How does an antibody grip a surface crowded with charge? This site on the PpiC domain of the foldase PrsA, from Streptococcus mutans serotype c, mixes lysines with acidic side chains across helices and loops. Water already solvates such groups well, so a binder must offer them good partners while avoiding nearby like charges.

Target: KPEVTAQVIQLDSEDKAKSVLEEAKADGADFAKIAKDNTKGDKTEYSFDSGSTNLPSQVLSAALNLDKDGVSDVIKASDSTTYKPVYYIVKITK

Starting antibody Fv: VH: QVQLVQSGAEVKKPGASVKVSCKASGYTFTRYFINWVRQAPGQGLEWMGEIYPKSGSPYYDEKFQGRVTMTRDTSISTAYMELSRLRSDDTAVYYCARGAPGQGFTLDYWGQGTTVTVSS VL: DIQMTQSPSFLSASVGDRVTITCRASQSISTNLAWYQQKPEKAPKRLIYKASTLSSGVPSRFSGSGSGTEFTLTISSLQPEDFATYYCQQTYSTPYTFGQGTKLEIK

A model of the two together, with the target as the first chain:
């Protein structure tokens, strides 16, 4: 219910997302740097709560069930502009 | 340390197929995509497709769909690209290159290239 | 597919010059752009990824900038070993297309 802040990685295939997730879960991984270097686009930090619309509903739902420092599995959603699949990985930071 | 070593040059006739190998060493083969990029004489780089060795799933540029097959053998850390129904305009140097998941899947290490000449 | 157009296609310059090469995308690719250097009969070498991040081991005279549809690669003080062909590549959406290349020659 409180607003959370997360690092979000957007990728154009499920396999790319799985490979990035493996890197992101490694000991000592810098998730923020991995997100910055891999995400589709230039924005990696998002703040949201259950009423927000700045991320797809599938992503919001999965992210809001994580504890602080939690990392999601790969989340499949759709780009609202192109209707192509977009794959997300989220880490809660606040 | 990271190396991608490709098979040797090939001369083929139109209509034949060619299969180029790319042996990886110095890293965990299944963690990085392998891309295939070609370069015709005097021309620029042309992206052909990629394969994720862990899953074996490829993605092909549409212009090669139906003629290209990308595979791998994880037991010997080797990727393959096969191009069928060869034409003279398939004459090119074919490169494999590693896509780095920590660096946006850009191509951080490249093989030495394999020259394929298609002539009648 | 996203088309990448480089300019100029050919550039002649002297050692010590400041050189700028541009790359234009047919649609926004945000910052998902890499630059490669290729010397004759050699495989390309990655210089920059994510528009502006310098690859390990690449001299600091190389820099990249841009976002959206317009990108630049800058060499601040050209060295003899920098005469090569340069390519941009978008990694926003598959197929990951390259620009047509910019050949940089000694004046």
């Amino acid at each position: 219910k409180p607003e959370v802040t997360a690092q979000v990685i957007q990728l154009d295939s499920e396999d790319k997302a799985k490979s990035v997730l493996e890197e992101a879960k490694a000991d000592g991984a810098d998730f923020a740097k991995i997100a910055k270097d891999n995400t589709k686009g230039d924005k990696t930090e998002y703040s949201f709560d259950s009423g927000s619309t700045n991320l797809p509903s599938q992503v919001l739902s999965a992210a809001l069930n994580l504890d602080k420092d939690g990392v999601s599995d790969v989340i499949k959603a759709s780009d609202s502009t192109t209707y192509k699949p977009v794959y997300y990985i989220v880490k809660i930071t606040k | 340390q990271v190396q991608l070593v490709q098979s040797g040059a090939e001369v083929k006739k139109p209509g034949a197929s060619v299969k180029v190998s790319c042996k990886a060493s110095g890293y965990t083969f299944t963690r990085y995509f392998i891309n295939w990029v070609r370069q015709a004489p005097g021309q620029g780089l042309e992206w052909m497709g990629e394969i994720y060795p862990k899953s074996g799933s490829p993605y092909y540029d549409e212009k090669f769909q139906g003629r290209v097959t990308m595979t791998r053998d994880t037991s010997i850390s080797t990727a393959y690209m096969e191009l069928s129904r060869l034409r003279s305009d398939d004459t090119a140097v074919y490169y494999c290159a590693r896509g780095a998941p920590g660096q946006g899947f850009t191509l951080d290490y490249w093989g030495q290239g394999t020259t394929v000449t298609v002539s009648s | 597919d996203i088309q990448m157009t480089q300019s100029p296609s050919f550039l002649s310059a002297s050692v010590g010059d400041r050189v700028t090469i541009t790359c234009r995308a047919s649609q926004s690719i945000s910052t998902n752009l890499a630059w490669y250097q290729q010397k004759p009969e050699k495989a390309p070498k990655r210089l920059i990824y994510k528009a502006s991040t310098l690859s390990s081991g690449v001299p600091s005279r190389f820099s990249g900038s841009g976002s959206g549809t317009e990108f630049t690669l800058t060499i601040s003080s050209l060295q003899p070993e920098d005469f090569a062909t340069y390519y941009c590549q978008q990694t926003y959406s598959t197929p990951y297309t390259f620009g047509q290349g910019t050949k940089l020659e000694i004046k």

Numbering runs sequentially along each chain. Antibody residues are marked heavy or light, and all others belong to the target. Every structure and outcome here is computed, not measured.

Heavy F33, in CDR-H1, rests against D15 and K16. Is the heavy F33R design a poorer binder than the starting antibody?

Prediction: No, an equivalent one, so the start remains the current lead. Arginine keeps that packing and hydrogen-bonds to S19 and the D15 backbone, but repulsion from K16 may cancel the gain.

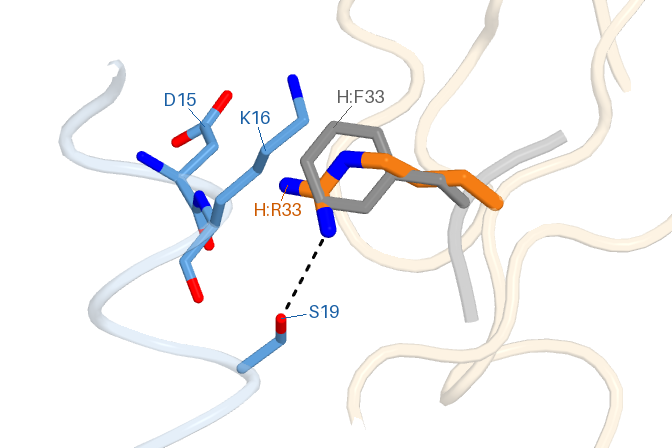
Heavy F33R near D15, K16 and S19, with the old side chain gray, the new one orange and target residues blue. Dashes in these pictures mark polar contacts in a single prediction; the discussion ignores those that don't recur across predictions.

Light S93, in CDR-L3, only grazes D12 and K84. Is light S93D going to bind worse?

Prediction: No, better, and it becomes the current lead. Aspartate forms a salt bridge with K40, which apparently outweighs the like charge of nearby D12.

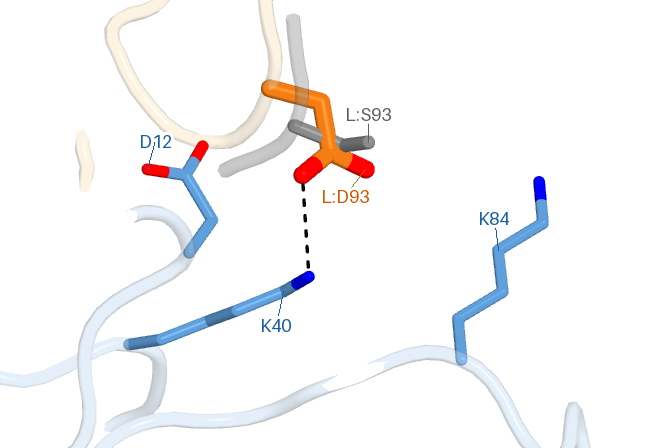
Light S93D with D12, K40 and K84.

Light Y96, also in CDR-L3, lies against K16 and hydrogen-bonds to it. Is light Y96Q likely to harm binding?

Prediction: No, likely neutral, and tyrosine stays. Glutamine hardly reaches K16, but new contacts from heavy R31 and heavy F105 to S19 may compensate.

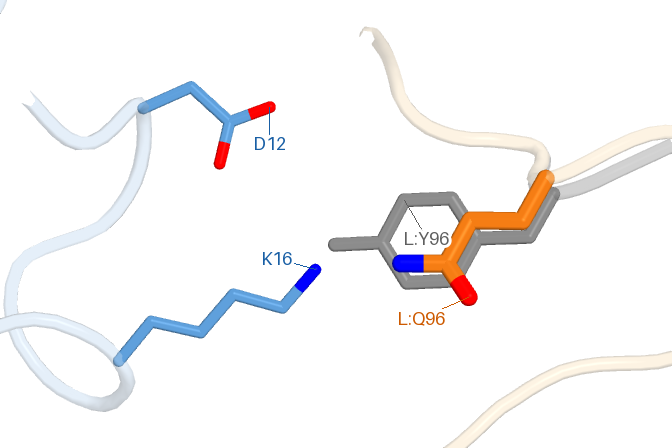
Light Y96Q with D12 and K16.

Light S30, in CDR-L1, sits against G41 and hydrogen-bonds to the D42 backbone. How does light S30D fare against the current lead?

Prediction: It fares worse. The hydrogen bond shifts to the G41 backbone, and light N32 loses its bond to T39. An acid may be unwelcome so near D42.

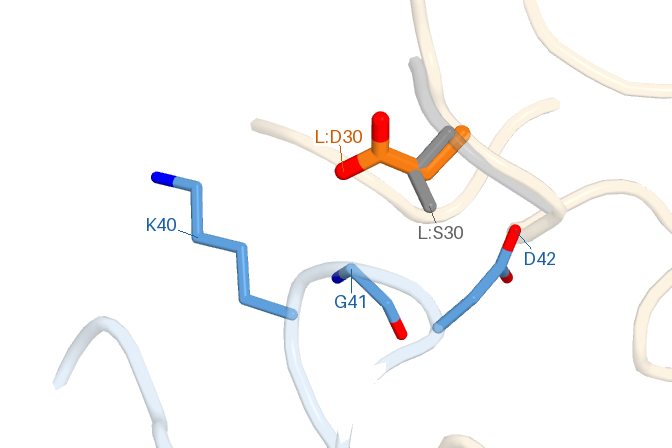
Light S30D beside K40, G41 and D42.

Heavy G104, in CDR-H3, hydrogen-bonds through its backbone to D37 and N38. How does heavy G104Q compare with the current lead?

Prediction: It comes out slightly ahead and is carried forward. Glutamine only brushes D37 and T39, so the benefit seems indirect. Light K50 gains a salt bridge with D37 and the light T94 backbone bonds to D12, although heavy R31 loses its bridge to E22 and heavy P101 releases S19 and N38.

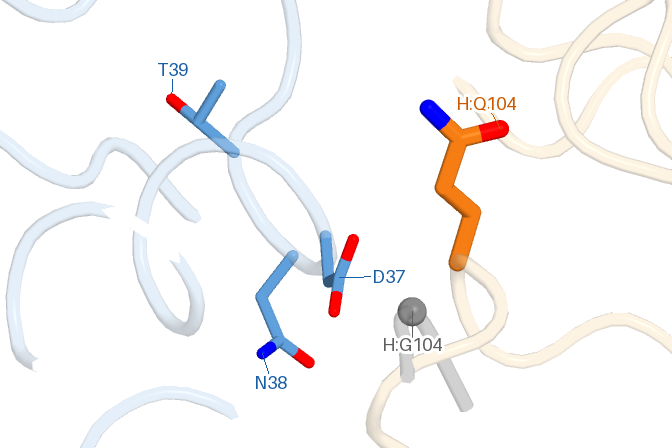
Heavy G104Q with D37, N38 and T39.

Heavy F33 still lies over D15 and K16. Is heavy F33Y, which adds a hydroxyl, a poorer binder than the current lead?

Prediction: Yes, a poorer binder. Tyrosine contacts K16 and bonds to its backbone, but gives up packing against D15. Phenylalanine and arginine both provide that packing, which suggests it matters.

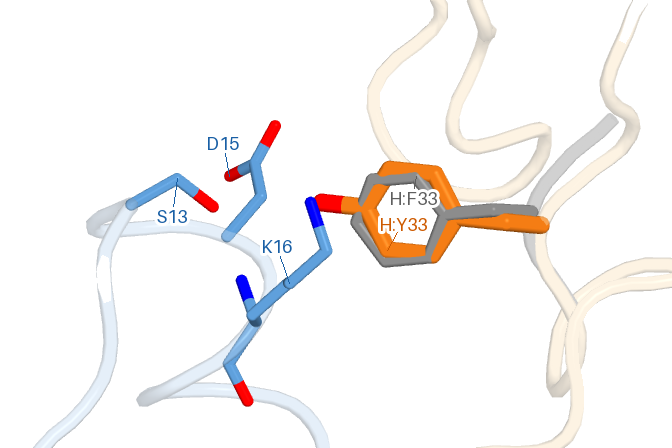
Heavy F33Y near S13, D15 and K16.

Heavy K54, in CDR-H2, forms a salt bridge with E22. Is heavy K54R going to bind worse?

Prediction: Yes, worse. The bridge survives, and heavy R31 even regains its own to E22, so the contacts leave this loss unexplained.

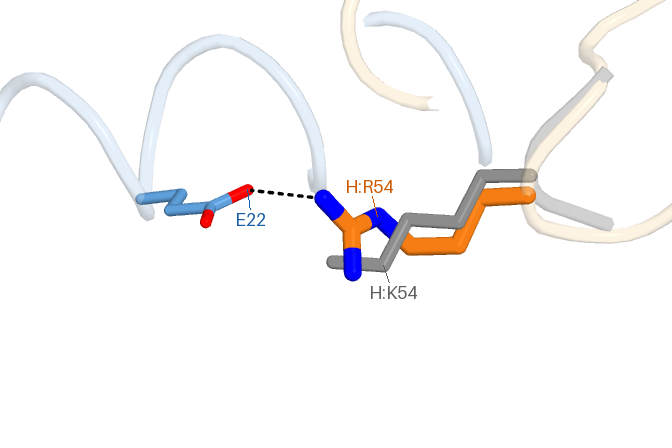
Heavy K54R with E22.

Heavy E50, in CDR-H2, pairs with the charge of K16. Is heavy E50D likely to harm binding?

Prediction: Yes, likely harmful. Aspartate keeps the salt bridge, but it is one carbon shorter, and reaching K16 may force a less comfortable fit.

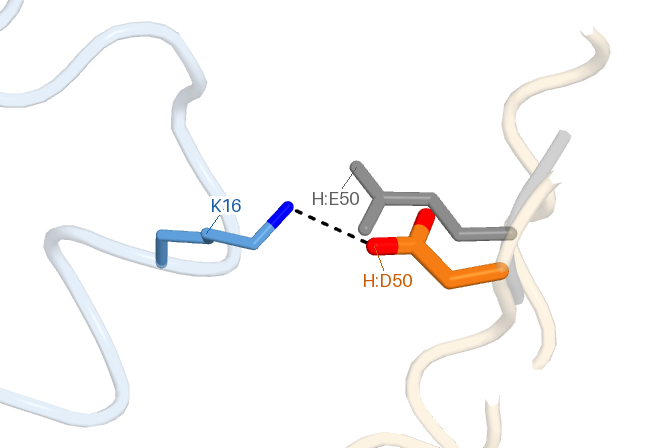
Heavy E50D with K16.

Light K50, in CDR-L2, now has a salt bridge to D37. How does light K50Y fare against the current lead?

Prediction: It fares worse. Tyrosine leans on K36 and hydrogen-bonds to the backbones of K36 and D37, but these neutral contacts seem a poor exchange for the charge pair.

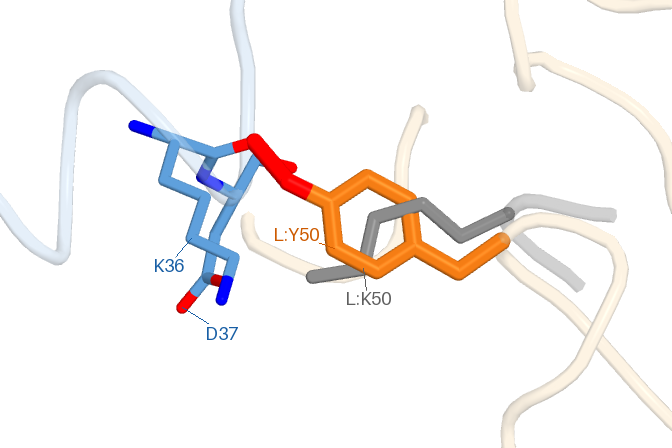
Light K50Y beside K36 and D37.

In the current lead, light Y96 packs against both D12 and K16 and hydrogen-bonds to each. How does light Y96A compare?

Prediction: It falls far behind, and the antibody cannot be placed on the target with confidence. Losing both ring and hydroxyl plausibly removes an anchor, though there are no reliable contacts to inspect.

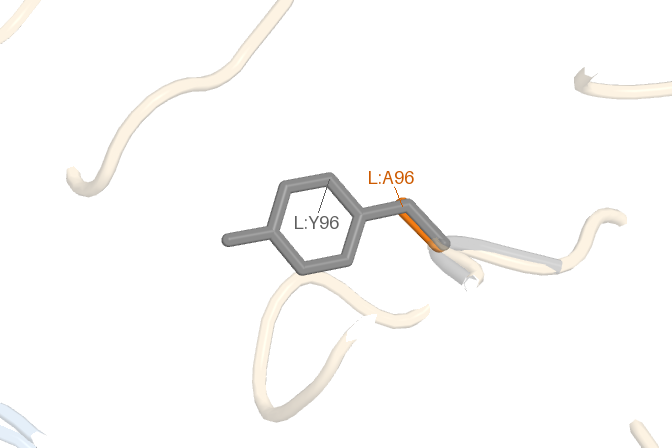
Light Y96A, with the old binder overlaid on the new pose.

Heavy G99, in CDR-H3, makes no lasting contact with the target. Is heavy G99S a poorer binder than the current lead?

Prediction: Probably so. Serine finds no steady partner either. Heavy P101 gains contacts while heavy G102 and light S30 lose theirs, perhaps because replacing a flexible glycine reshapes the loop.

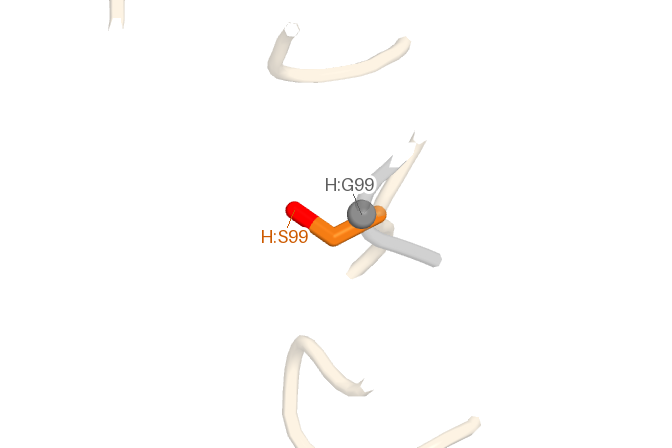
Heavy G99S, with the old binder superimposed on the new pose.

Heavy F29, in CDR-H1, also lacks a steady target contact. Is heavy F29S going to bind worse?

Prediction: No, slightly better, and this becomes the current lead. Serine stays off the target, but the heavy R31 backbone gains a hydrogen bond to S19. Removing the bulky ring may let the loop settle differently.

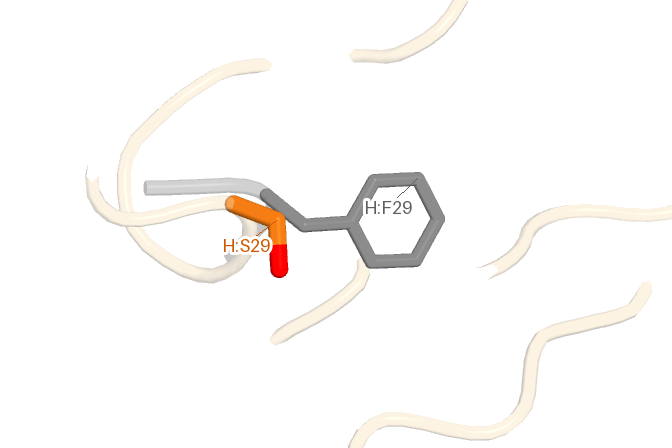
Close-up of heavy F29S.

Heavy Q103, in CDR-H3, just skims D37 and N38. Is heavy Q103N likely to harm binding?

Prediction: No, likely neutral, and the change is not kept. The shorter amide still grazes D37. Light-chain gains at K40 and D42 may balance lost contacts with S19 and G41.

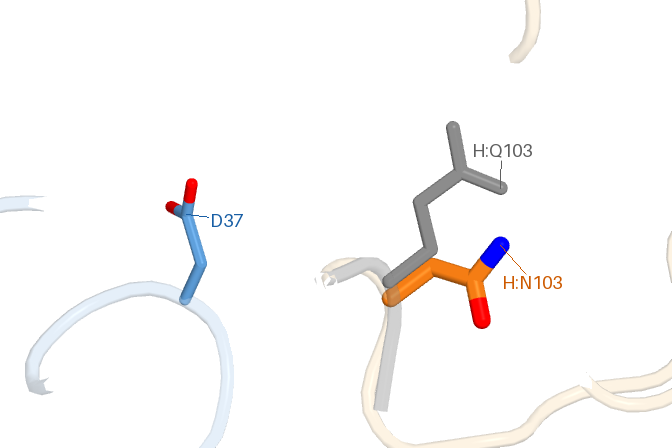
Heavy Q103N near D37.

Light Y96 still engages D12 and K16. How does light Y96D, which puts a negative charge there, fare against the current lead?

Prediction: It fares worse. Aspartate scarcely meets K16 and forms no salt bridge. It is presumably too short to replace the tyrosine's contacts.

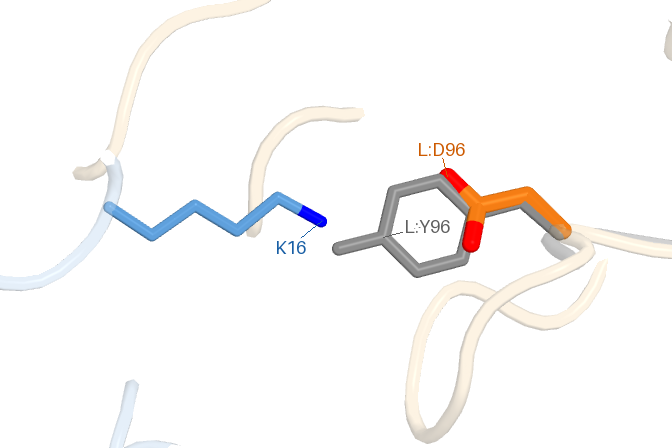
Light Y96D with K16, the old binder overlaid on the new pose.

Light Y96H offers D12 and K16 a smaller polar ring in place of tyrosine. How does this design compare with the current lead?

Prediction: It underperforms. Histidine hydrogen-bonds to both but loses the packing, while light D93 trades K40 for K84. Hydrogen bonds alone seem insufficient here. Glutamine's tolerance may reflect the earlier lead, in which tyrosine has not yet engaged D12.

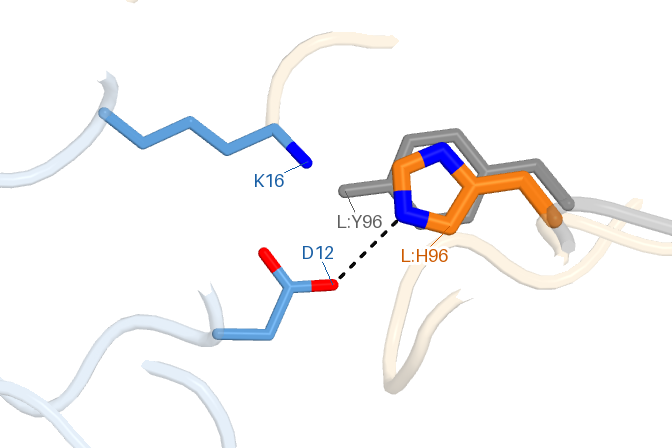
Light Y96H with D12 and K16.

Light D93 pairs with K40 but sits close to the acidic D12. Is the reversion, light D93S, a poorer binder than the current lead?

Prediction: Yes, slightly poorer, so aspartate stays. Serine makes only glancing contact with D12, K40, T82 and K84. This supports the inference that the salt bridge is worth some repulsion.

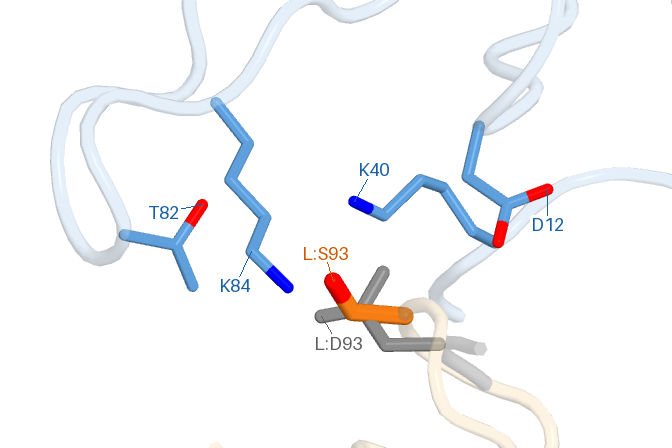
Light D93S with D12, K40, T82 and K84.

The best design overall combines light S93D, heavy G104Q and heavy F29S. It is predicted to bind far better than the start, with moderate confidence in the modelled interface.

Final design: VH: QVQLVQSGAEVKKPGASVKVSCKASGYTSTRYFINWVRQAPGQGLEWMGEIYPKSGSPYYDEKFQGRVTMTRDTSISTAYMELSRLRSDDTAVYYCARGAPGQQFTLDYWGQGTTVTVSS VL: DIQMTQSPSFLSASVGDRVTITCRASQSISTNLAWYQQKPEKAPKRLIYKASTLSSGVPSRFSGSGSGTEFTLTISSLQPEDFATYYCQQTYDTPYTFGQGTKLEIK

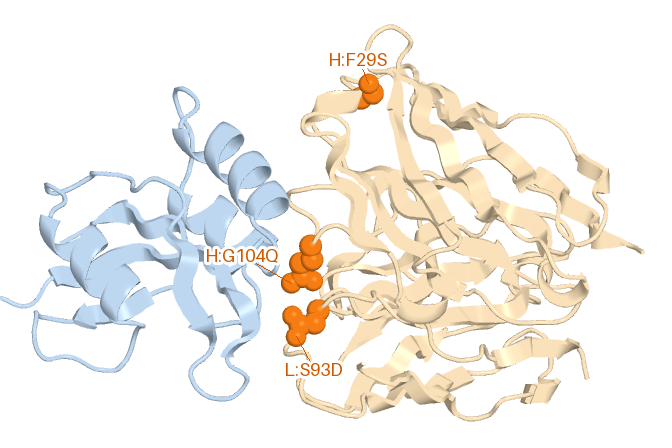
The final complex, with the target pale blue, the binder pale orange and the changed side chains as orange spheres.

What, then, does this target want? The predictions favor opposite charges with suitable reach: glutamate at heavy 50 for K16, lysine at heavy 54 for E22, lysine at light 50 for D37, and aspartate at light 93 for K40. They also favor packing around K16, supplied by heavy F105, by a tyrosine at light 96 that also reaches D12, and by a side chain at heavy 33 that also covers D15, whether phenylalanine or arginine. Glutamine at heavy 104 and serine at heavy 29 add small, probably indirect gains.

The predictions disfavor alanine, aspartate or histidine at light 96, aspartate at light 30, tyrosine at light 50, and probably serine in place of heavy G99. Even conservative changes call for caution: heavy F33Y, heavy K54R and heavy E50D all preserve the general chemistry, yet each is predicted to weaken binding.